User: The target is a MarR family transcriptional regulator.

Target sequence: MDRMIATAQFGQQDIARRMGLNVTDLTCLGFLIEASTAGDSLVAGDLAERARLTTGAVTGVLNRLEKAGYIRRTADPEDRRRVYVVMEETAQGRILEIYGPVYQRLASLFGDYEPEEIAVLADWFTRARALFDEALHEIREGTSASSQTESQTDGTRSRQG

Starting binder: PSIFTYISYFLRPMEKIVKMAYDFFTALKEAEEEDDEDEEEKEERRRRLMEPFILAMILDFFRFNNFMAFFLYDLSDDEEEDDDDDDDD

Computed backbone of the complex, before any changes:
């Protein structure tokens, strides 16, 4: 665990440097990528909350990300104080150029295994994720220990059953 | 965020990556059963199939890297000496 954490920390700084960004900028870019993948658009305030930054700090981050060509900003027509942040169309291609060769090596690691072996690994991750999702639900219901039937979304099934 | 939240964020992209690897290498194995291609054609197909898989891994790595940065940031606030964080972080 400690070696993996240290490796991730150094990799993060190196990634940021190669992209012309600092670590805070890269962290914010990660939140924007996550939102874009989910089909969401973030306003600057959402980003500030997620990254635990002031609104002034987020403005600086967005300026650097836009200058580096990773995002663009679009004003909300209904509220000009609200600015939506959108990933640039070419951002993925630039990311691929920087890190494609490294991840090609990682892809080759999977190629050392038979597909059946990869399927077993996939099954393990599916089961582990489900187990941890169940554990999270139990923890979030810890203050309401009176009912195991109350779900996180408050009884889509429990209320009708 | 709790430790279980961090673990769940790690497991979801890993599940996705491994499933994509399965799909990719299954498709590659099926393609190898056709012997009417020369080596240049096989290499071109491999490149064409590999690029989306690599891109998906990179994007999921950004999710993992962001999760680890959040985890490492919390550790730094608790454990690192003050002289590392004088400049706005």
């Amino acid at each position: 665990m400690d070696r993996m954490i240290a490796t991730a920390q150094f990799g993060q700084q190196d990634i940021a440097r190669r992209m012309g960004l600092n670590v805070t900028d890269l962290t914010c870019l990660g939140f924007l990528i996550e939102a874009s993948t989910a089909g969401d658009s973030l306003v600057a305030g959402d980003l500030a909350e997620r990254a635990r930054l002031t609104t002034g700090a987020v403005t600086g981050v967005l300026n650097r990300l836009e200058k580096a060509g990773y995002i663009r900003r679009t004003a909300d027509p209904e509220d000009r104080r609200r600015v939506y942040v959108v990933m640039e169309e070419t951002a993925q291609g630039r990311i691929l150029e920087i890190y494609g060769p490294v991840y090609q090596r990682l892809a080759s690691l999977f190629g050392d295994y038979e597909p059946e072996e990869i399927a077993v690994l996939a099954d393990w991750f599916t089961r582990a994720r489900a187990l941890f999702d169940e554990a999270l639900h139990e923890i979030r219901e810890g203050t309401s220990a009176s009912s195991q039937t109350e779900s996180q979304t408050d009884g889509t099934r429990s209320r009708q059953g | 965020p709790s430790i279980f939240t961090y673990i769940s964020y790690f497991l979801r992209p890993m599940e996705k990556i491994v499933k994509m690897a399965y799909d990719f290498f299954t498709a590659l194995k099926e393609a190898e059963e056709e012997d009417d291609e020369d080596e240049e054609e096989k290499e071109e197909r491999r490149r064409r199939l590999m690029e989306p898989f690599i891109l998906a891994m990179i994007l999921d790595f950004f999710r993992f890297n962001n999760f680890m940065a959040f985890f490492l940031y919390d550790l730094s606030d608790d454990e690192e000496e003050d002289d590392d964080d004088d400049d706005d972080d």

Advisor: Every structure and every effect on binding discussed here comes from computational prediction, with nothing measured.

User: The first mutant carries Val18Trp, Thr26Ile and Phe70Glu. In the binder's first helix, Val18 lies against target Phe110, Leu121, Ala122 and Phe125, and Thr26 grazes target Pro115. In its second, Phe70 meets target Phe31 and Arg52. Should I prioritize this mutant?

Advisor: No, deprioritize it; predicted binding falls. Trp18 adds target Ile118 and Ile26 settles against Pro115, but Glu70 only brushes target Arg50. Tryptophan may be too bulky, or glutamate a poor substitute for a nonpolar ring. The starting binder remains the reference, the best design so far, on which each mutant is built.

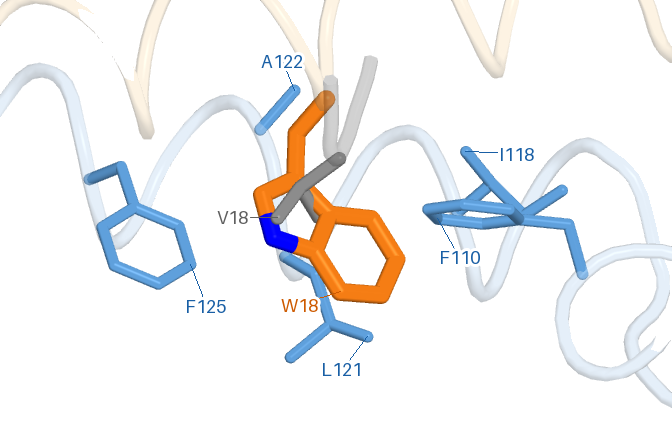
Val18Trp, with the old side chain gray and the new one orange, beside target Phe110, Ile118, Leu121, Ala122 and Phe125 in blue. Only one of the repeated predictions is pictured each time, with dashes for its possible hydrogen bonds; only those that persist from model to model count as bonds in the text.

User: Any predicted binding penalty from Phe25Tyr, Leu55Trp and Phe61His? Phe25 touches target Phe110, Gly111 and Ile118. On the second helix, Leu55 touches target Gln92, and Phe61 target Ile15 and Tyr103.

Advisor: None; the prediction is a bonus, and this becomes the reference. Tyr25 keeps its contacts and hydrogen-bonds to the target's Ala107 backbone. Trp55 spans target Gln92, Ile95 and Leu96, while His61 meets target Tyr99 and hydrogen-bonds to Tyr103. Broader packing and rings with polar groups probably help, though no single replacement can be credited.

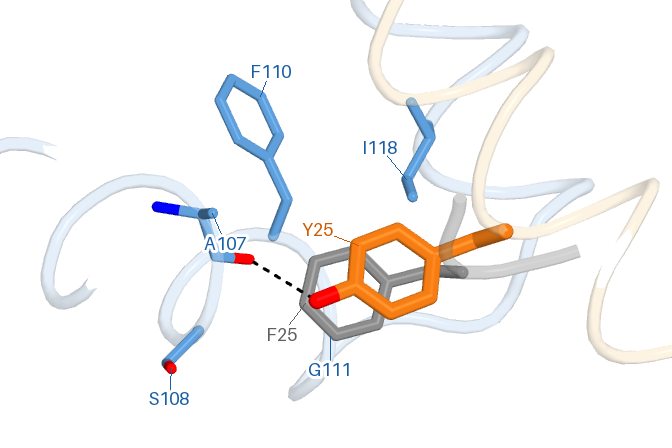
Phe25Tyr with target Ala107, Phe110, Gly111 and Ile118.

User: Do Ile7Leu, Val18Leu, Asn65Leu and Glu79His give better predicted affinity than the reference has? Ile7 touches target Phe132, Val18 occupies its nonpolar patch, Asn65 hydrogen-bonds to target Gln12, and Glu79 skims target Asn22 and Thr24.

Advisor: No, poorer predicted affinity. Leu7 and Leu18 keep the same partners, His79 has no stable one, and Leu65 touches Gln12 without a hydrogen bond. Binder Asn66 also loses its bond to target Glu34. Lost polar pairing or leucine's different shape could be responsible.

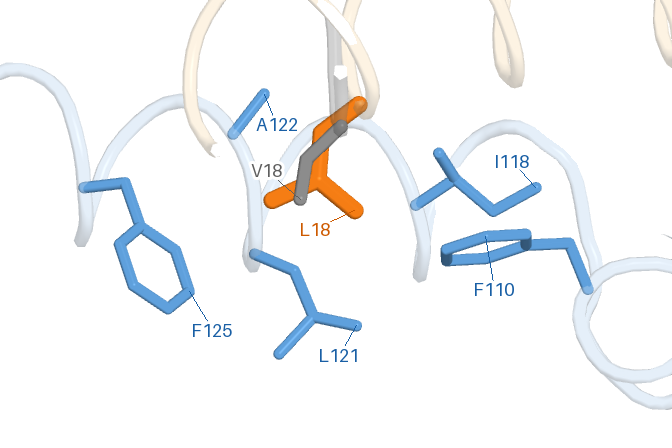
Val18Leu among target Phe110, Leu121, Ala122 and Phe125.

User: Is the Leu11Ile, Ala21Met mutant expected to bind worse? On the first helix, Leu11 contacts target Phe125, Ala128, Arg129 and Phe132, and Ala21 faces target Phe110.

Advisor: No, about equally in the prediction, so the reference stands. Ile11 loses both phenylalanines and binder Ser8 its hydrogen bond to target Asp133, while Met21 gains target Ala107. Gains and losses may cancel.

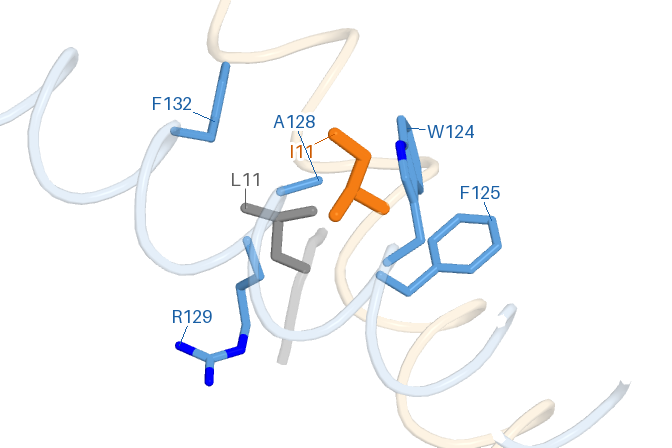
Leu11Ile beside target Phe125, Ala128, Arg129 and Phe132.

User: Should I prioritize Met57Gln with Phe62Val? On the second helix, Met57 rests on target Tyr103, Leu106 and Ala107, and Phe62 on target Leu26, Gly30, Ile33 and Tyr99.

Advisor: No, deprioritize it; computed binding falls. Gln57 retains only Tyr103, and Val62 only Gly30. A more polar side chain and a smaller one probably leave this largely hydrophobic surface poorly covered.

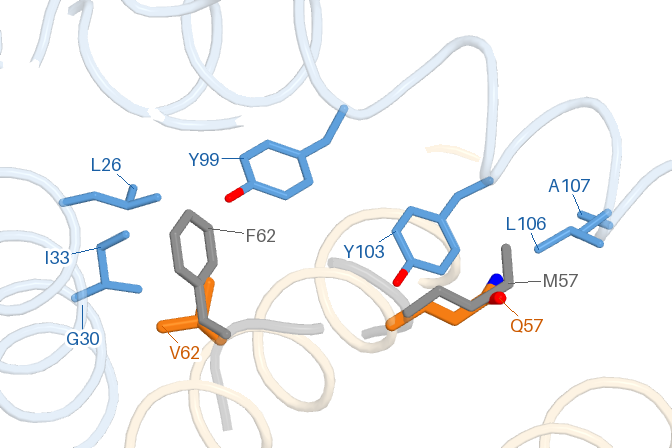
Phe62Val and Met57Gln with target Leu26, Gly30, Ile33, Tyr99 and Tyr103.

User: Any predicted penalty from Phe62Gln and Asn66Asp? Phe62 has those same partners, while Asn66 lies against target Gly30 and Phe31 and hydrogen-bonds to Glu34.

Advisor: Yes, a large predicted penalty. The binder shifts, Gln62 trades the ring's packing for a hydrogen bond to target Tyr99, and Asp66 merely grazes target Gln12. Besides the lost packing, aspartate may be unwelcome near the negatively charged Glu34.

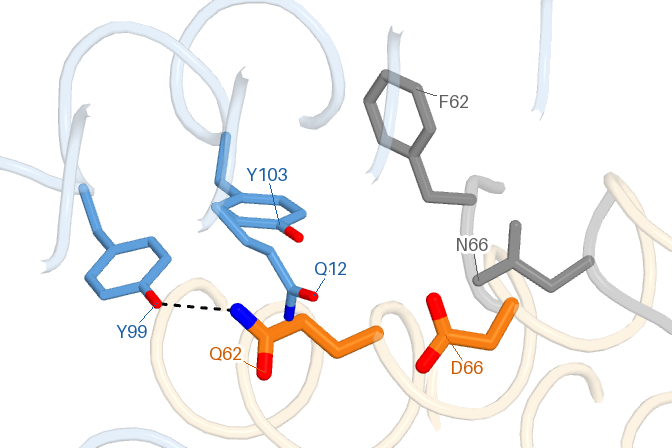
Phe62Gln and Asn66Asp near target Gln12, Tyr99 and Tyr103, with the old binder overlaid on the new pose.

User: Do Ile7Phe, Lys19Leu and Leu72His improve modelled affinity? Ile7 touches target Phe132, Lys19 just reaches target Ala122 and Thr126, and Leu72 meets target Ile5.

Advisor: No, modelled affinity is about equal, and none is kept. Phe7 stays on Phe132, Leu19 rests against Ala122, and His72 lets go of Ile5. Extra packing along the first helix may offset that loss, or these positions may matter little.

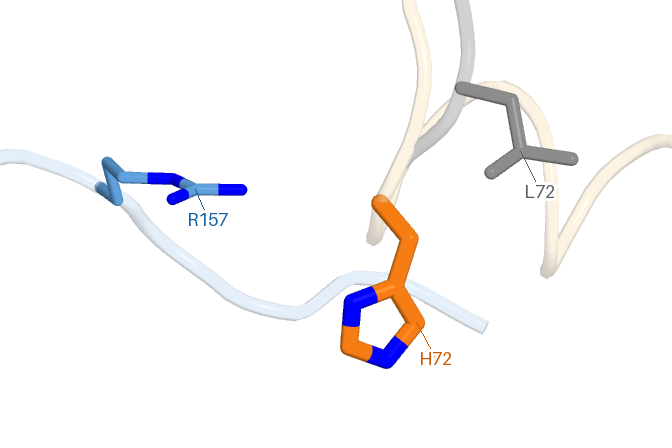
Leu72His and target Arg157, with the old binder overlaid on the new pose.

User: Is the Met57Val, Ile58Tyr mutant predicted to bind worse? Met57 covers target Tyr103, Leu106 and Ala107, and Ile58 target Leu96, Tyr99 and Tyr103.

Advisor: Yes, worse in the prediction. Val57 reaches only Tyr103, and Tyr58 swaps Leu96 for target Ile95. The binder moves, and its His61 and Phe62 both lose their packing against Tyr99. Valine may be too short, or tyrosine too large for its neighbours to stay seated.

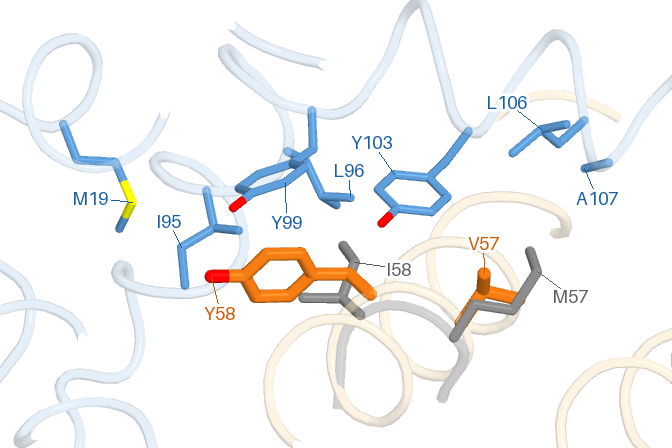
Ile58Tyr and Met57Val with target Ile95, Leu96, Tyr99 and Tyr103.

User: Should Glu51Gln, Phe70Tyr and Asp77Ser get priority? Glu51 touches target Leu96, Phe70 touches target Arg52, and Asp77 has no consistent partner.

Advisor: No particular reason; predicted binding is essentially unchanged, and the reference stays. Gln51 only skims Leu96, and neither Tyr70 nor Ser77 holds a contact. The weakened contacts apparently contribute little here.

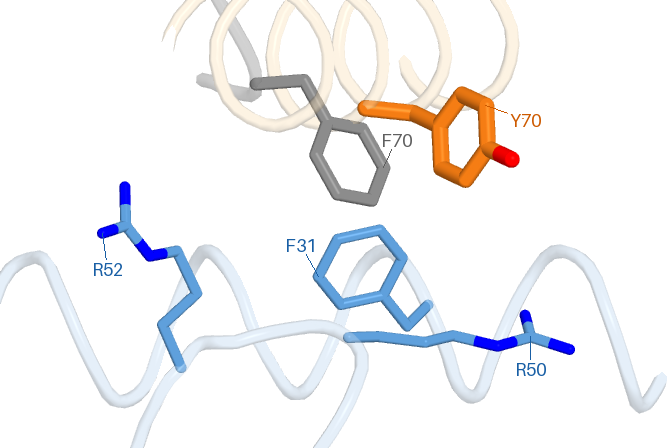
Phe70Tyr near target Phe31, Arg50 and Arg52.

User: Any computed penalty from Phe62Arg and Leu72Lys? Phe62 sits among target Leu26, Gly30, Ile33 and Tyr99, and Leu72 against target Ile5.

Advisor: Yes, a computed penalty. Arg62 lies on target Thr27 and Gly30, Lys72 disengages, and the binder changes position. A charged side chain probably suits the nonpolar site of Phe62 poorly.

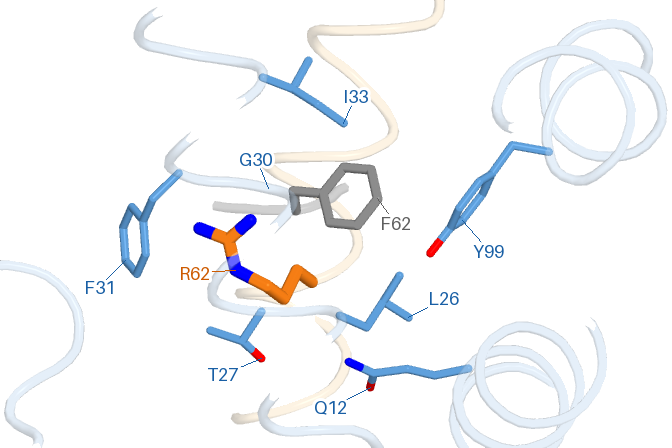
Phe62Arg with target Leu26, Thr27, Gly30, Ile33 and Tyr99.

User: Do Met14Val, Glu15Asp, Met57Tyr and Asn66Ile give better predicted affinity? Met14 and Glu15 touch target Phe125, and Glu15 also hydrogen-bonds to target Thr126 and forms a salt bridge with Arg129. Met57 covers target Tyr103, Leu106 and Ala107, and Asn66 bonds to target Glu34.

Advisor: No, far poorer predicted affinity. The binder cannot be placed reliably, so there are no new contacts to interpret. Shortening two side chains on one helix while reshaping two on the other may disturb both at once.

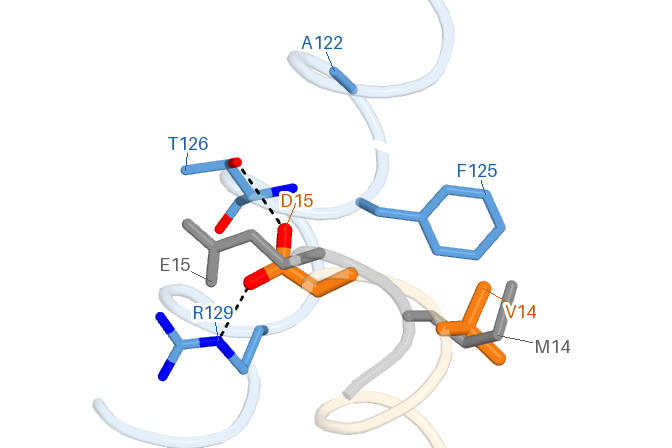
Glu15Asp and Met14Val with target Ala122, Phe125, Thr126 and Arg129.

User: Is the Ile7Val, Arg12Ala mutant expected to bind worse? Ile7 contacts target Phe132, while Arg12 lies along target Arg129 and forms a salt bridge with Asp133.

Advisor: No, it is expected to bind about equally, and is not carried forward. Val7 still meets Phe132 and Ala12 still meets Arg129. The salt bridge disappears, as does binder Asn66's bond to target Glu34, suggesting neither is essential.

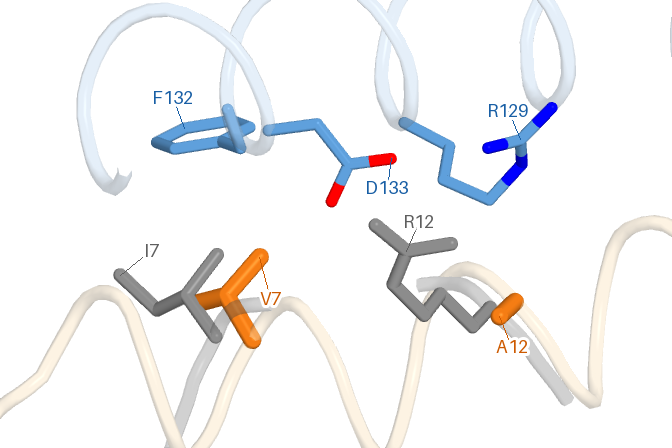
Arg12Ala and Ile7Val beside target Arg129, Phe132 and Asp133.

User: Should I prioritize Glu51Asp, Phe62Tyr, Met68Trp and Ser76His? Glu51 touches target Leu96, Phe62 fills its usual site, and Met68 and Ser76 brush target Ile5 and Leu53, respectively.

Advisor: No, deprioritize them; modelled binding falls. Asp51, Trp68 and His76 make no lasting contact. Tyr62 hydrogen-bonds to target Tyr99 but loses Ile33. Even an added hydroxyl may unsettle this ring, although the other replacements could share the blame.

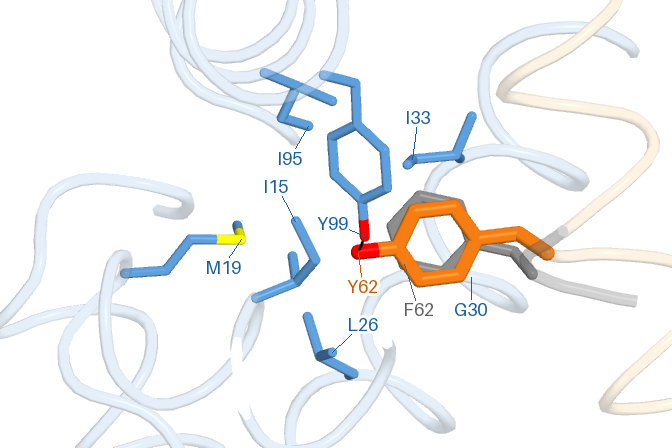
Phe62Tyr among target Leu26, Gly30, Ile33 and Tyr99.

User: Any predicted penalty from Ser8Asp, Glu15Ala and Val18Phe? Ser8 hydrogen-bonds to target Asp133, Glu15 pairs with target Thr126 and Arg129, and Val18 sits by target Phe110 and Phe125.

Advisor: Yes, a penalty is predicted. Asp8 touches target Phe132 but puts negative charge beside Asp133. Ala15 keeps only Phe125, and the larger Phe18 finds no new partner. Repulsion, lost polar bonds and crowding are all plausible causes.

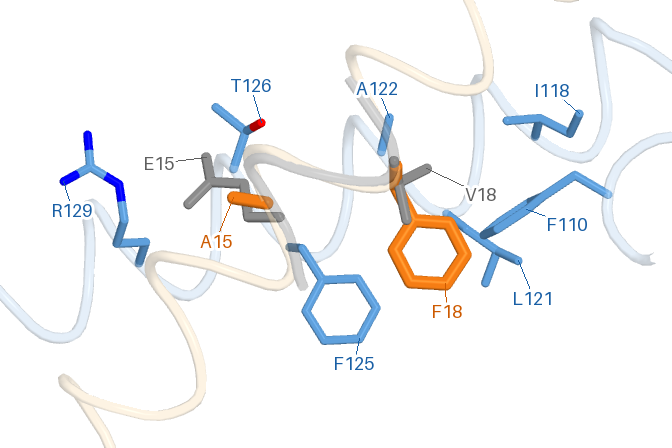
Val18Phe and Glu15Ala with target Phe110, Phe125, Thr126 and Arg129.

User: Do Met14Leu and Leu75Val give better computed affinity than the reference has? Met14 touches target Phe125, and Leu75, late in the second helix, touches target Thr27, Ala51 and Leu53.

Advisor: Yes, better computed affinity, making this the reference. Leu14 keeps Phe125, while Val75 has no stable contact. Elsewhere, binder Ile17 gains target Leu106, and binder Trp55 gains target Ile33. Leucine may fit more snugly than flexible methionine, but the contacts do not clearly explain the gain.

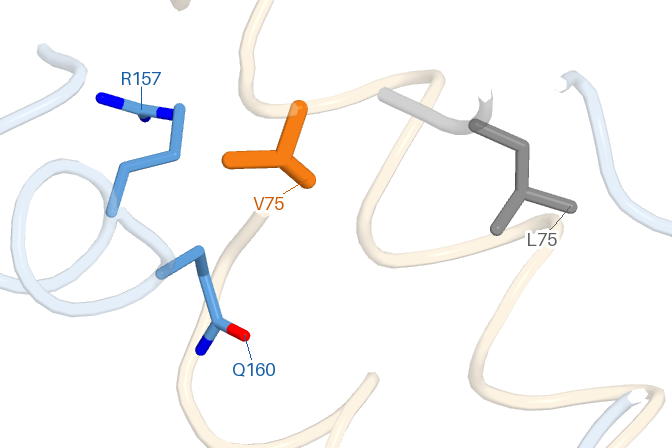
Leu75Val with target Arg157 and Gln160, the old binder overlaid on the new pose.

User: Is the Glu15Asp, Asn66Gln, Asp84His mutant predicted to bind worse? Glu15 bonds to target Thr126 and Arg129, Asn66 touches target Phe31 and bonds to Glu34, and Asp84, in a binder loop, has no regular partner.

Advisor: Yes, far worse in the prediction. Asp15 keeps the salt bridge but loses the Thr126 hydrogen bond. Gln66 bonds to the target's Thr27 backbone instead of Glu34, His84 stays free, and binder Ile17 loses target Leu106 and Phe110. Since positions 15 and 66 keep their chemistry, side-chain length probably matters at one or both.

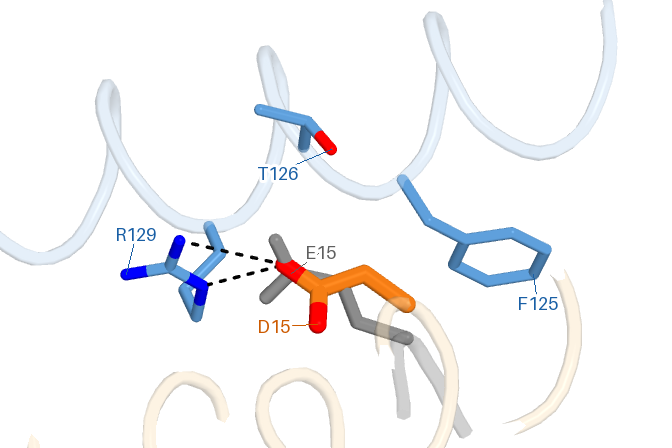
Glu15Asp beside target Phe125, Thr126 and Arg129.

User: Should I prioritize Phe4Ile, Glu51Gln, Ile54Val and Phe70Leu? Phe4 touches target Phe132 and Ile139, Glu51 target Leu96, Ile54 target Tyr103 and Gln104, and Phe70 target Arg52.

Advisor: Yes, prioritize them; predicted binding rises, and this becomes the reference. Ile4 meets target Phe132 and Leu136, Leu70 moves onto target Phe31, and Gln51 and Val54 keep the old partners. Smaller nonpolar side chains may seat more easily here, though none is tested alone.

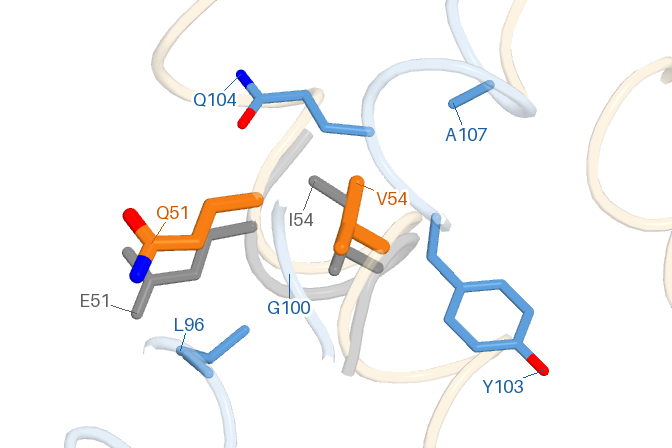
Ile54Val and Glu51Gln with target Leu96, Tyr103 and Gln104.

User: Which design is best overall?

Advisor: This last reference, which is predicted to bind far better than the start. It carries Phe4Ile, Met14Leu, Phe25Tyr, Glu51Gln, Ile54Val, Leu55Trp, Phe61His, Phe70Leu and Leu75Val.

Final binder: PSIITYISYFLRPLEKIVKMAYDFYTALKEAEEEDDEDEEEKEERRRRLMQPFVWAMILDHFRFNNFMALFLYDVSDDEEEDDDDDDDD

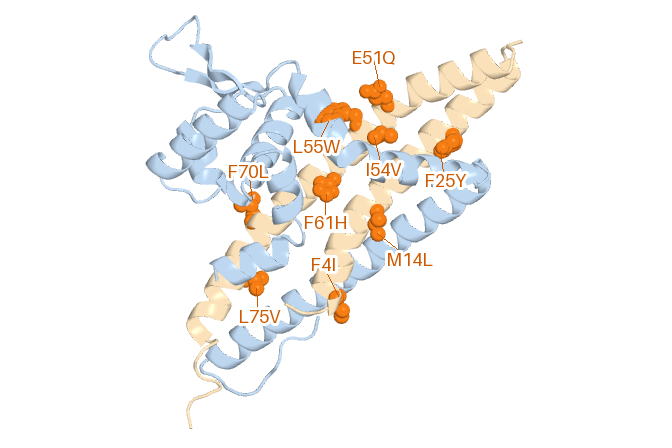
The final complex, with the target pale blue, the binder pale orange and side chains that differ from the start as orange spheres.

User: What does this target want from a binder?

Advisor: The predictions favor two helices with closely fitted nonpolar faces and a few well-placed polar groups. Because the replacements come in combinations, each position's preference is an inference.

On the binder's first helix, they favor Leu14 and compact Val18 against target Phe125, Glu15 long enough to bond with both target Thr126 and Arg129, and Tyr25 covering target Phe110 while bonding to nearby backbone. On the second, they favor broad Trp55 over target Ile95 and Leu96, flexible Met57 and hydrogen-bonding His61 at target Tyr103, nonpolar Phe62 by target Leu26 and Ile33, and small, neutral Asn66 near target Glu34.

Binder positions 7 and 12 appear tolerant. The predictions argue against enlarging Val18, shortening Glu15, replacing Met57, Phe62 or Asn66, and putting negative charge beside target Asp133 or Glu34.